# A helical minibinder against a mannanase CBM6 domain

The starting design was an 84-residue minibinder that laid helices 1 and 3 across a loop-rich face of its target, the CBM6 domain of mannan endo-1,4-beta-mannosidase from Thermothelomyces thermophilus. All structures and binding effects here were computed, not measured.

Target sequence: TTYEAEDAILSGTTVDTAQEGYTGSGYVTGFDEASDKITFEVESEATKLYDLSIRIAAIYGDKHTTVVLNGGASSDVSFPAGDTWVDVPAGQVLLNEGANTIEIVSNWGWYLVDSITLT

Starting design: GKLTLEQVHDMAHAVAFYQLDHADSLEEALREVRRFFRRLRRRLRRNGQGDHLDHVDKMETYFIKVVRRRWPRHLAARAARAQQ

This is the structural model for those sequences.
């Protein structure tokens, strides 16, 4: 299941369309301060592990983000430099049955986020 | 010497956030950011890096929006610190 970043809850971040190749109506940028983030609200039919991937573009060099699951466990995810959109594996996440949150939190850097995918 | 787009981005970010934390007014902050980009473009042209100028135009538009968007929150935070 794929969740579009521009449909998520944005804190300090903003939707943009200047970089071509995004899906949906835009992508999210504006990861410029420590408090900037995207919060995805995701549902799971059971408590189980999902493979998480993030579709990103890091056009100004290698970048990093912090992924936070349900306000608790966090991991650092590397975004490789490139001038195109790529799907980056972000590890496995254990989702609870029902409602969960996945946050992509600023690590100071310009990266663009189009979507996340749970499989 | 020559500048990469990553170096340019890092410089622009630093300038924009310095102005958010120190400028006397939003108008001054915006003026200083635009001045930085004007000087940057001259440097890139002199270095034969005219192929970077389209990206620099996008960066300026972006950071002008950042400064406008974040000015009220940064100004409030500066005022709160000054009263401690």

On binder helix 1, His9 rested against target Tyr60 and Trp110, while His13 and Phe17 met target Asp32. On helix 3, Tyr62 and Phe63 touched target Trp110, Arg70 formed salt bridges with target Glu33 and Asp36, and His74 hydrogen-bonded to that same glutamate. This design served as the first lead.

## The binder's outer surface

Computationally, the binder carrying Q7E/R38A/T61A/R68E bound comparably to the current lead, which was kept. None of these positions held a steady target contact before or after, which probably explains the tolerance.

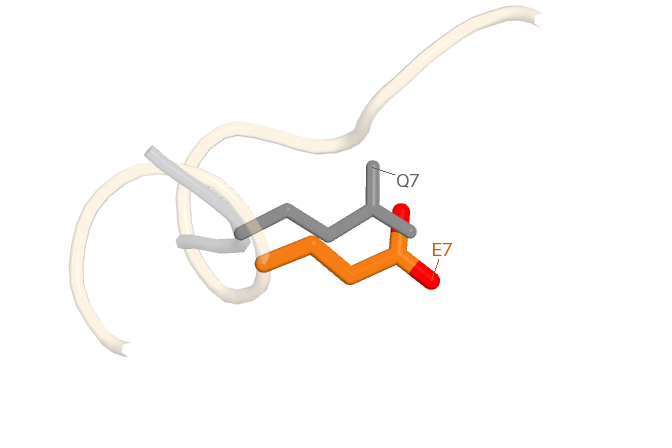
Q7E, with no target residue near enough to draw; close-ups show the old side chain in gray, the new in orange and target residues in blue. Here and below, any dashes link polar atoms that lie close in one sampled model; the text counts only contacts that most of the models share.

## The aromatic patch and the acidic loop

Scoring of H9F/R69Y/H74R placed its predicted binding below the current lead. The mutations replaced binder His9 on the target's aromatic patch, Arg69 at the edge of the site and His74 beside target Glu33. No reliable pose emerged, so contacts could not explain the decline.

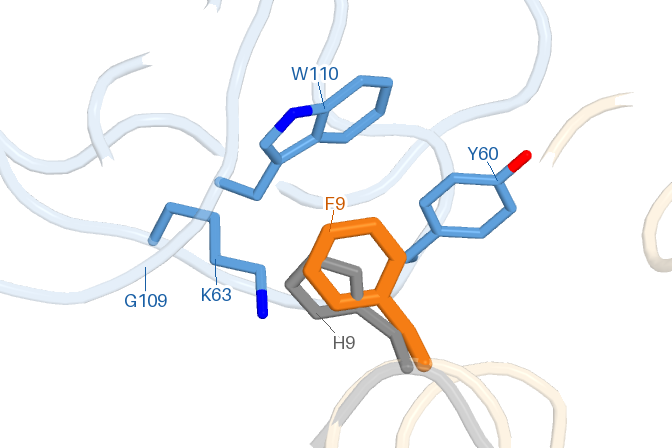
H9F with target Tyr60, Lys63 and Trp110.

The prediction for Y62H/R70K was flat binding, and the lead stood. Binder His62 preserved tyrosine's hydrogen bond to target Asp32 and added one to Trp110. Binder Lys70 lost arginine's hydrogen bonds to the target backbone at Gly12 and Gly30 but kept both salt bridges, suggesting that charge mattered more there.

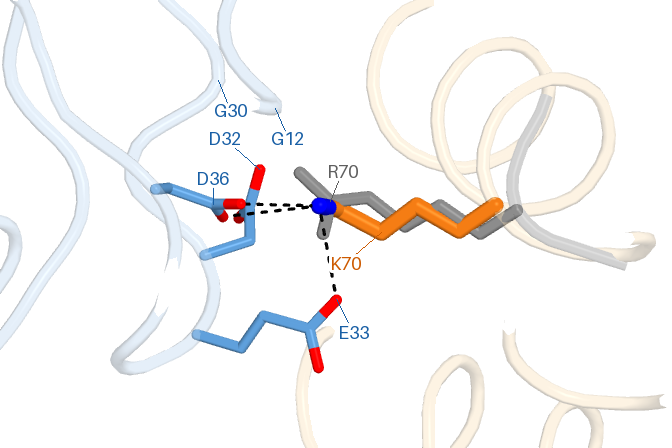
R70K with target Gly12, Gly30, Asp32, Glu33 and Asp36.

In the model, the binder carrying H9I/H55W bound less favorably than the current lead. Both binder histidines had touched target Tyr60, His55 only lightly. A branched isoleucine or bulky tryptophan may have fitted poorly, but the pose was too uncertain to tell.

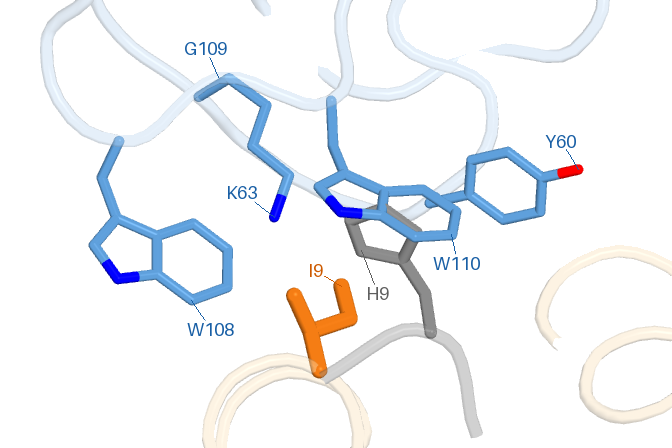
H9I with target Tyr60, Trp108 and Trp110.

Scoring put the predicted binding of H9M/D21N/Y62D/R70K above the current lead, and all four mutations were carried forward. Flexible binder Met9 kept histidine's packing against target Tyr60 and Trp110, while Lys70 formed salt bridges with target Asp32 as well as Glu33 and Asp36. Binder Asp62 hydrogen-bonded to target Tyr60 instead of Asp32, despite lying near the like-charged target Asp16. Position 21 still made no steady contact. Elsewhere, binder His55 gained a hydrogen bond to target Asp83, and binder Val66 settled against target Asp32 and Trp110. No single mutation could be credited.

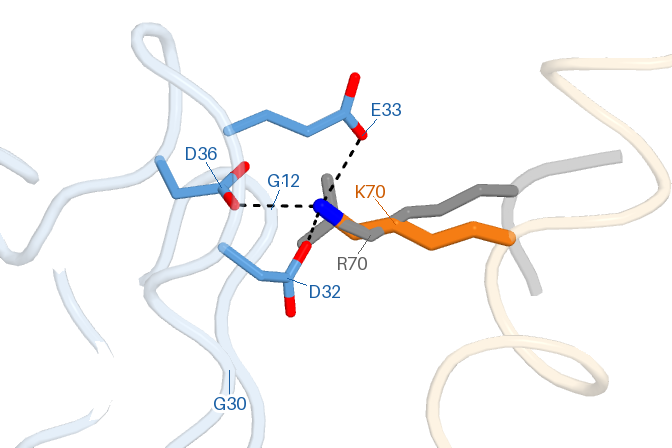
R70K with the target acids Asp32, Glu33 and Asp36.

## Helix 3 and its neighbors on helix 1

For F17H/K58H/H74K, predicted binding was about unchanged, so the lead remained. Binder His17 kept phenylalanine's packing and added a hydrogen bond to target Asp32. Position 58 exchanged a hydrogen bond to target Gln19 for one to Tyr60, and position 74 turned its hydrogen bond with target Glu33 into a salt bridge. Losses elsewhere, including binder Arg69's salt bridge to target Asp32, may have offset the gains.

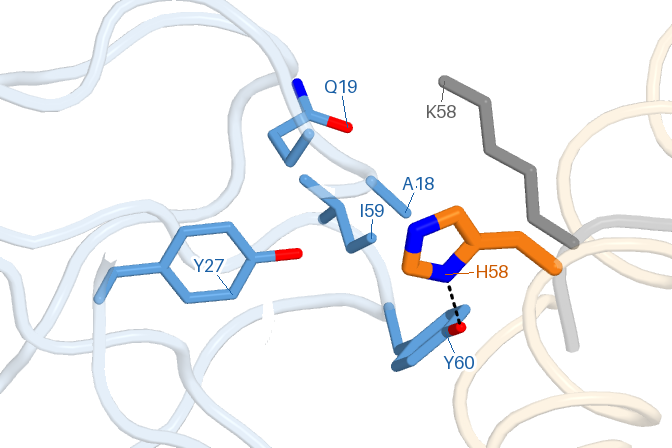
K58H with target Ala18, Gln19, Ile59 and Tyr60.

Computationally, the binder carrying K65R/K70F/H74F bound far less favorably than the current lead and had no dependable pose. Binder Lys65 had paired with target Asp16, and arginine retained that charge. The phenylalanines, however, could supply neither Lys70's salt bridges nor His74's hydrogen bond to the target's acidic loop, a plausible cause.

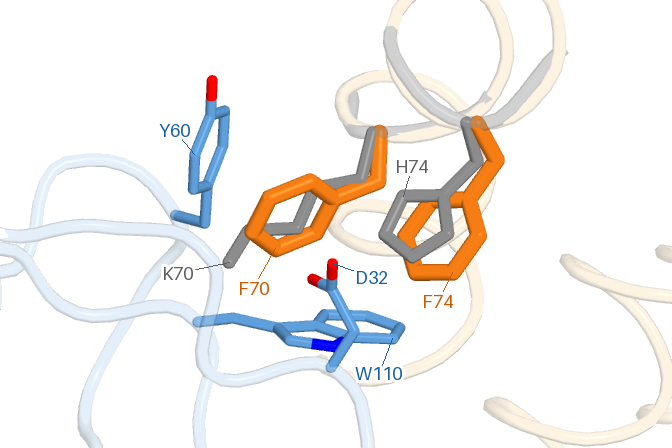
K70F/H74F with target Asp32, Tyr60 and Trp110, the old binder overlaid on the new pose.

Scoring of M9P/D62H placed its expected binding below the current lead. Binder Pro9 still touched target Tyr60 and Trp110, although proline tends to distort helices. Binder His62 hydrogen-bonded to target Asp32 but gave up aspartate's contacts with target Tyr60 and Trp110. The bond from binder His55 to target Asp83 also disappeared. Either mutation could have been responsible.

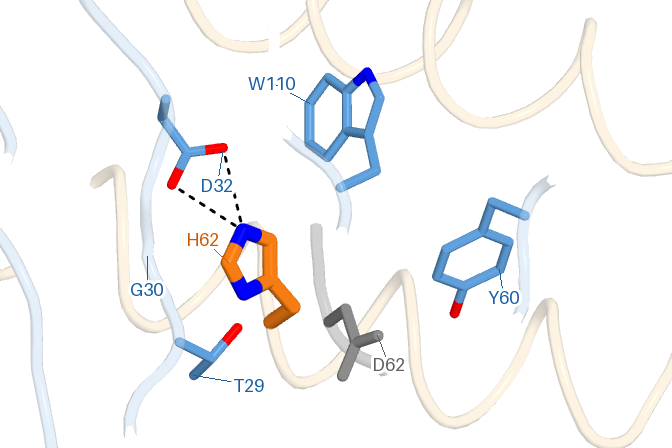
D62H with target Asp32, Tyr60 and Trp110.

The computed call for F63I/K70H was binding sharply down from the current lead. The binder lost an aromatic ring against target Trp110 and traded its salt-bridging lysine for a shorter, mostly neutral histidine. Both losses may have mattered, but no trustworthy pose showed the new contacts.

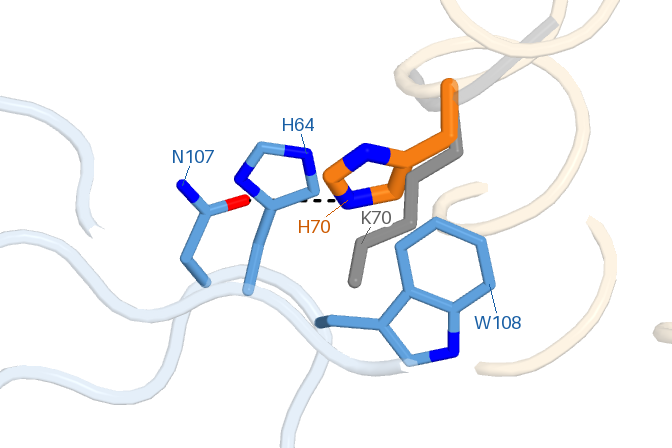
K70H with target His64, Asn107 and Trp108, the old binder overlaid on the new pose.

As modelled, the binder carrying R69L/H74N bound much more weakly than the current lead, and its placement was unresolved. Binder Arg69 had hydrogen-bonded to the target's Gly12 backbone, lain against Thr14 and paired with Asp32. Leucine could not make those polar contacts, and asparagine may have been too short to replace binder His74 at target Glu33.

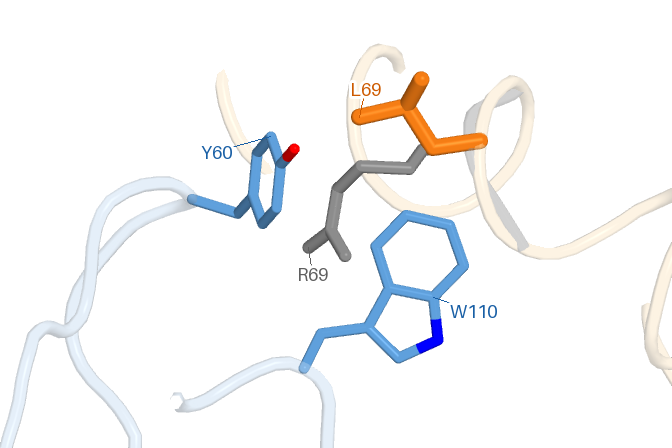
R69L with target Tyr60 and Trp110, the old binder overlaid on the new pose.

Scoring left the predicted binding of H13Y/V66K/R69N far below the current lead. All three binder positions had contacted target Asp32, and His13 and Val66 had also touched target Trp110. Crowding by larger side chains or the loss of arginine could explain this trial, though no reliable pose distinguished them.

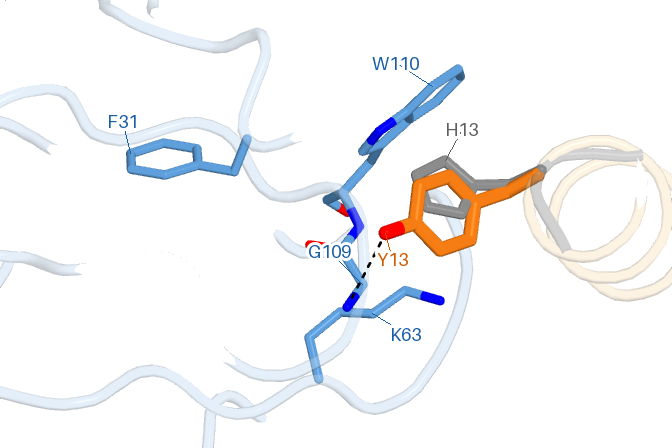
H13Y with target Phe31, Lys63 and Trp110, the old binder overlaid on the new pose.

For H13M/F17Y/F63I, predicted binding was down from the current lead. Binder Met13 lost histidine's hydrogen bond to the target Asp32 backbone, while Tyr17 added hydrogen bonds to target Asp32 and Glu33. Binder Ile63 did not maintain phenylalanine's contact with target Trp110. The added polar bonds apparently did not compensate.

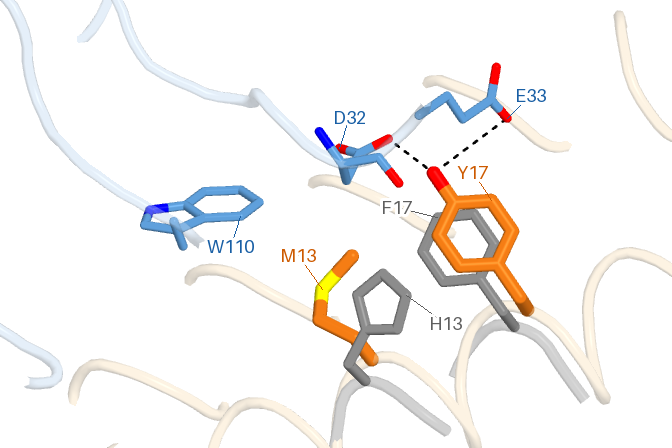
H13M/F17Y with target Asp32, Glu33 and Trp110.

Computationally, the binder carrying V66T/Q83A bound far more favorably than the current lead and replaced it. Binder Val66 had rested against target Asp32 and Trp110. Threonine, similar in size, stayed against the aspartate and hydrogen-bonded to it. Binder Asp10 and His13 also gained contacts with target Trp108. Position 83 made no steady contact either way, so Thr66 was the likelier contributor, although it was not tested alone.

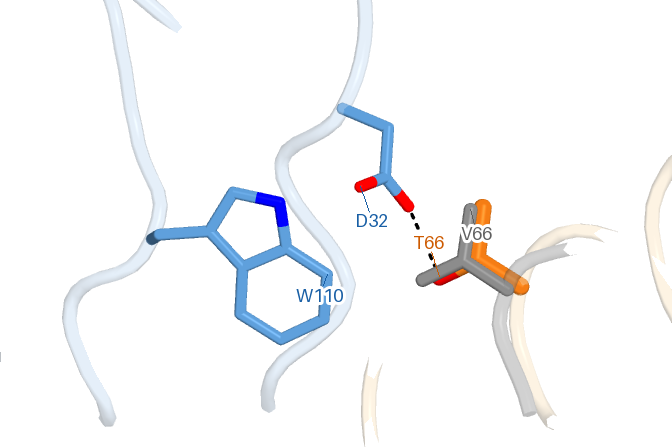
V66T with target Asp32 and Trp110.

Scoring of E6N/F63Y/H74Y placed its predicted binding above the current lead, and it became the new lead. Binder Glu6 had only grazed target Tyr60 and Asp62. Neutral Asn6 lay against target Gly61 and hydrogen-bonded to the target's Asp62 backbone and Lys63, perhaps also easing charge repulsion. Binder Tyr63 kept a ring on target Trp110, and Tyr74 retained the hydrogen bond to target Glu33 while adding packing. Their separate contributions were unknown.

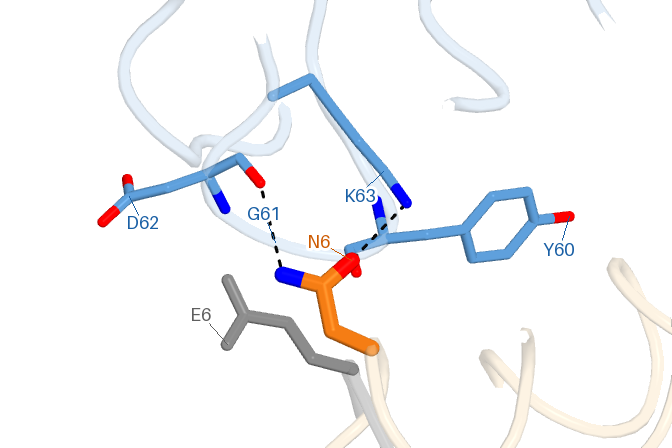
E6N with target Tyr60, Gly61, Asp62 and Lys63.

## The whole interface

The best design carried E6N/H9M/D21N/Y62D/F63Y/V66T/R70K/H74Y/Q83A. It had a confidently modelled interface and was predicted to bind far better than the start.

Final design: GKLTLNQVMDMAHAVAFYQLNHADSLEEALREVRRFFRRLRRRLRRNGQGDHLDHVDKMETDYIKTVRRKWPRYLAARAARAAQ

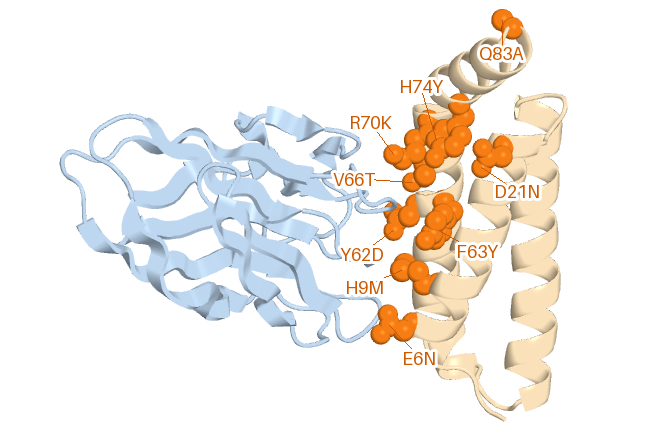
The final complex, with the target in pale blue, the binder in pale orange and side chains changed from the start as orange spheres.

Every trial combined mutations, so the preferences at individual positions remained inferences. Facing the target's acidic loop of Asp32, Glu33 and Asp36, the predictions favored lysine or arginine at binder position 70, a small hydroxyl side chain at 66 and a residue able to bond with the glutamate at 74, such as tyrosine. They also favored keeping binder Arg69 beside target Gly12 and Thr14.

Over target Tyr60, Trp108 and Trp110, they favored methionine or histidine at binder position 9 and an aromatic ring at 63, with a hydrogen-bonding residue at 62 and a neutral amide nearby at 6. The mutations to avoid, seen only in designs predicted to bind worse, included phenylalanine, isoleucine or proline at 9, tyrosine or methionine at 13, isoleucine at 63, lysine at 66, replacement of Arg69 and loss of the positive charge at 70.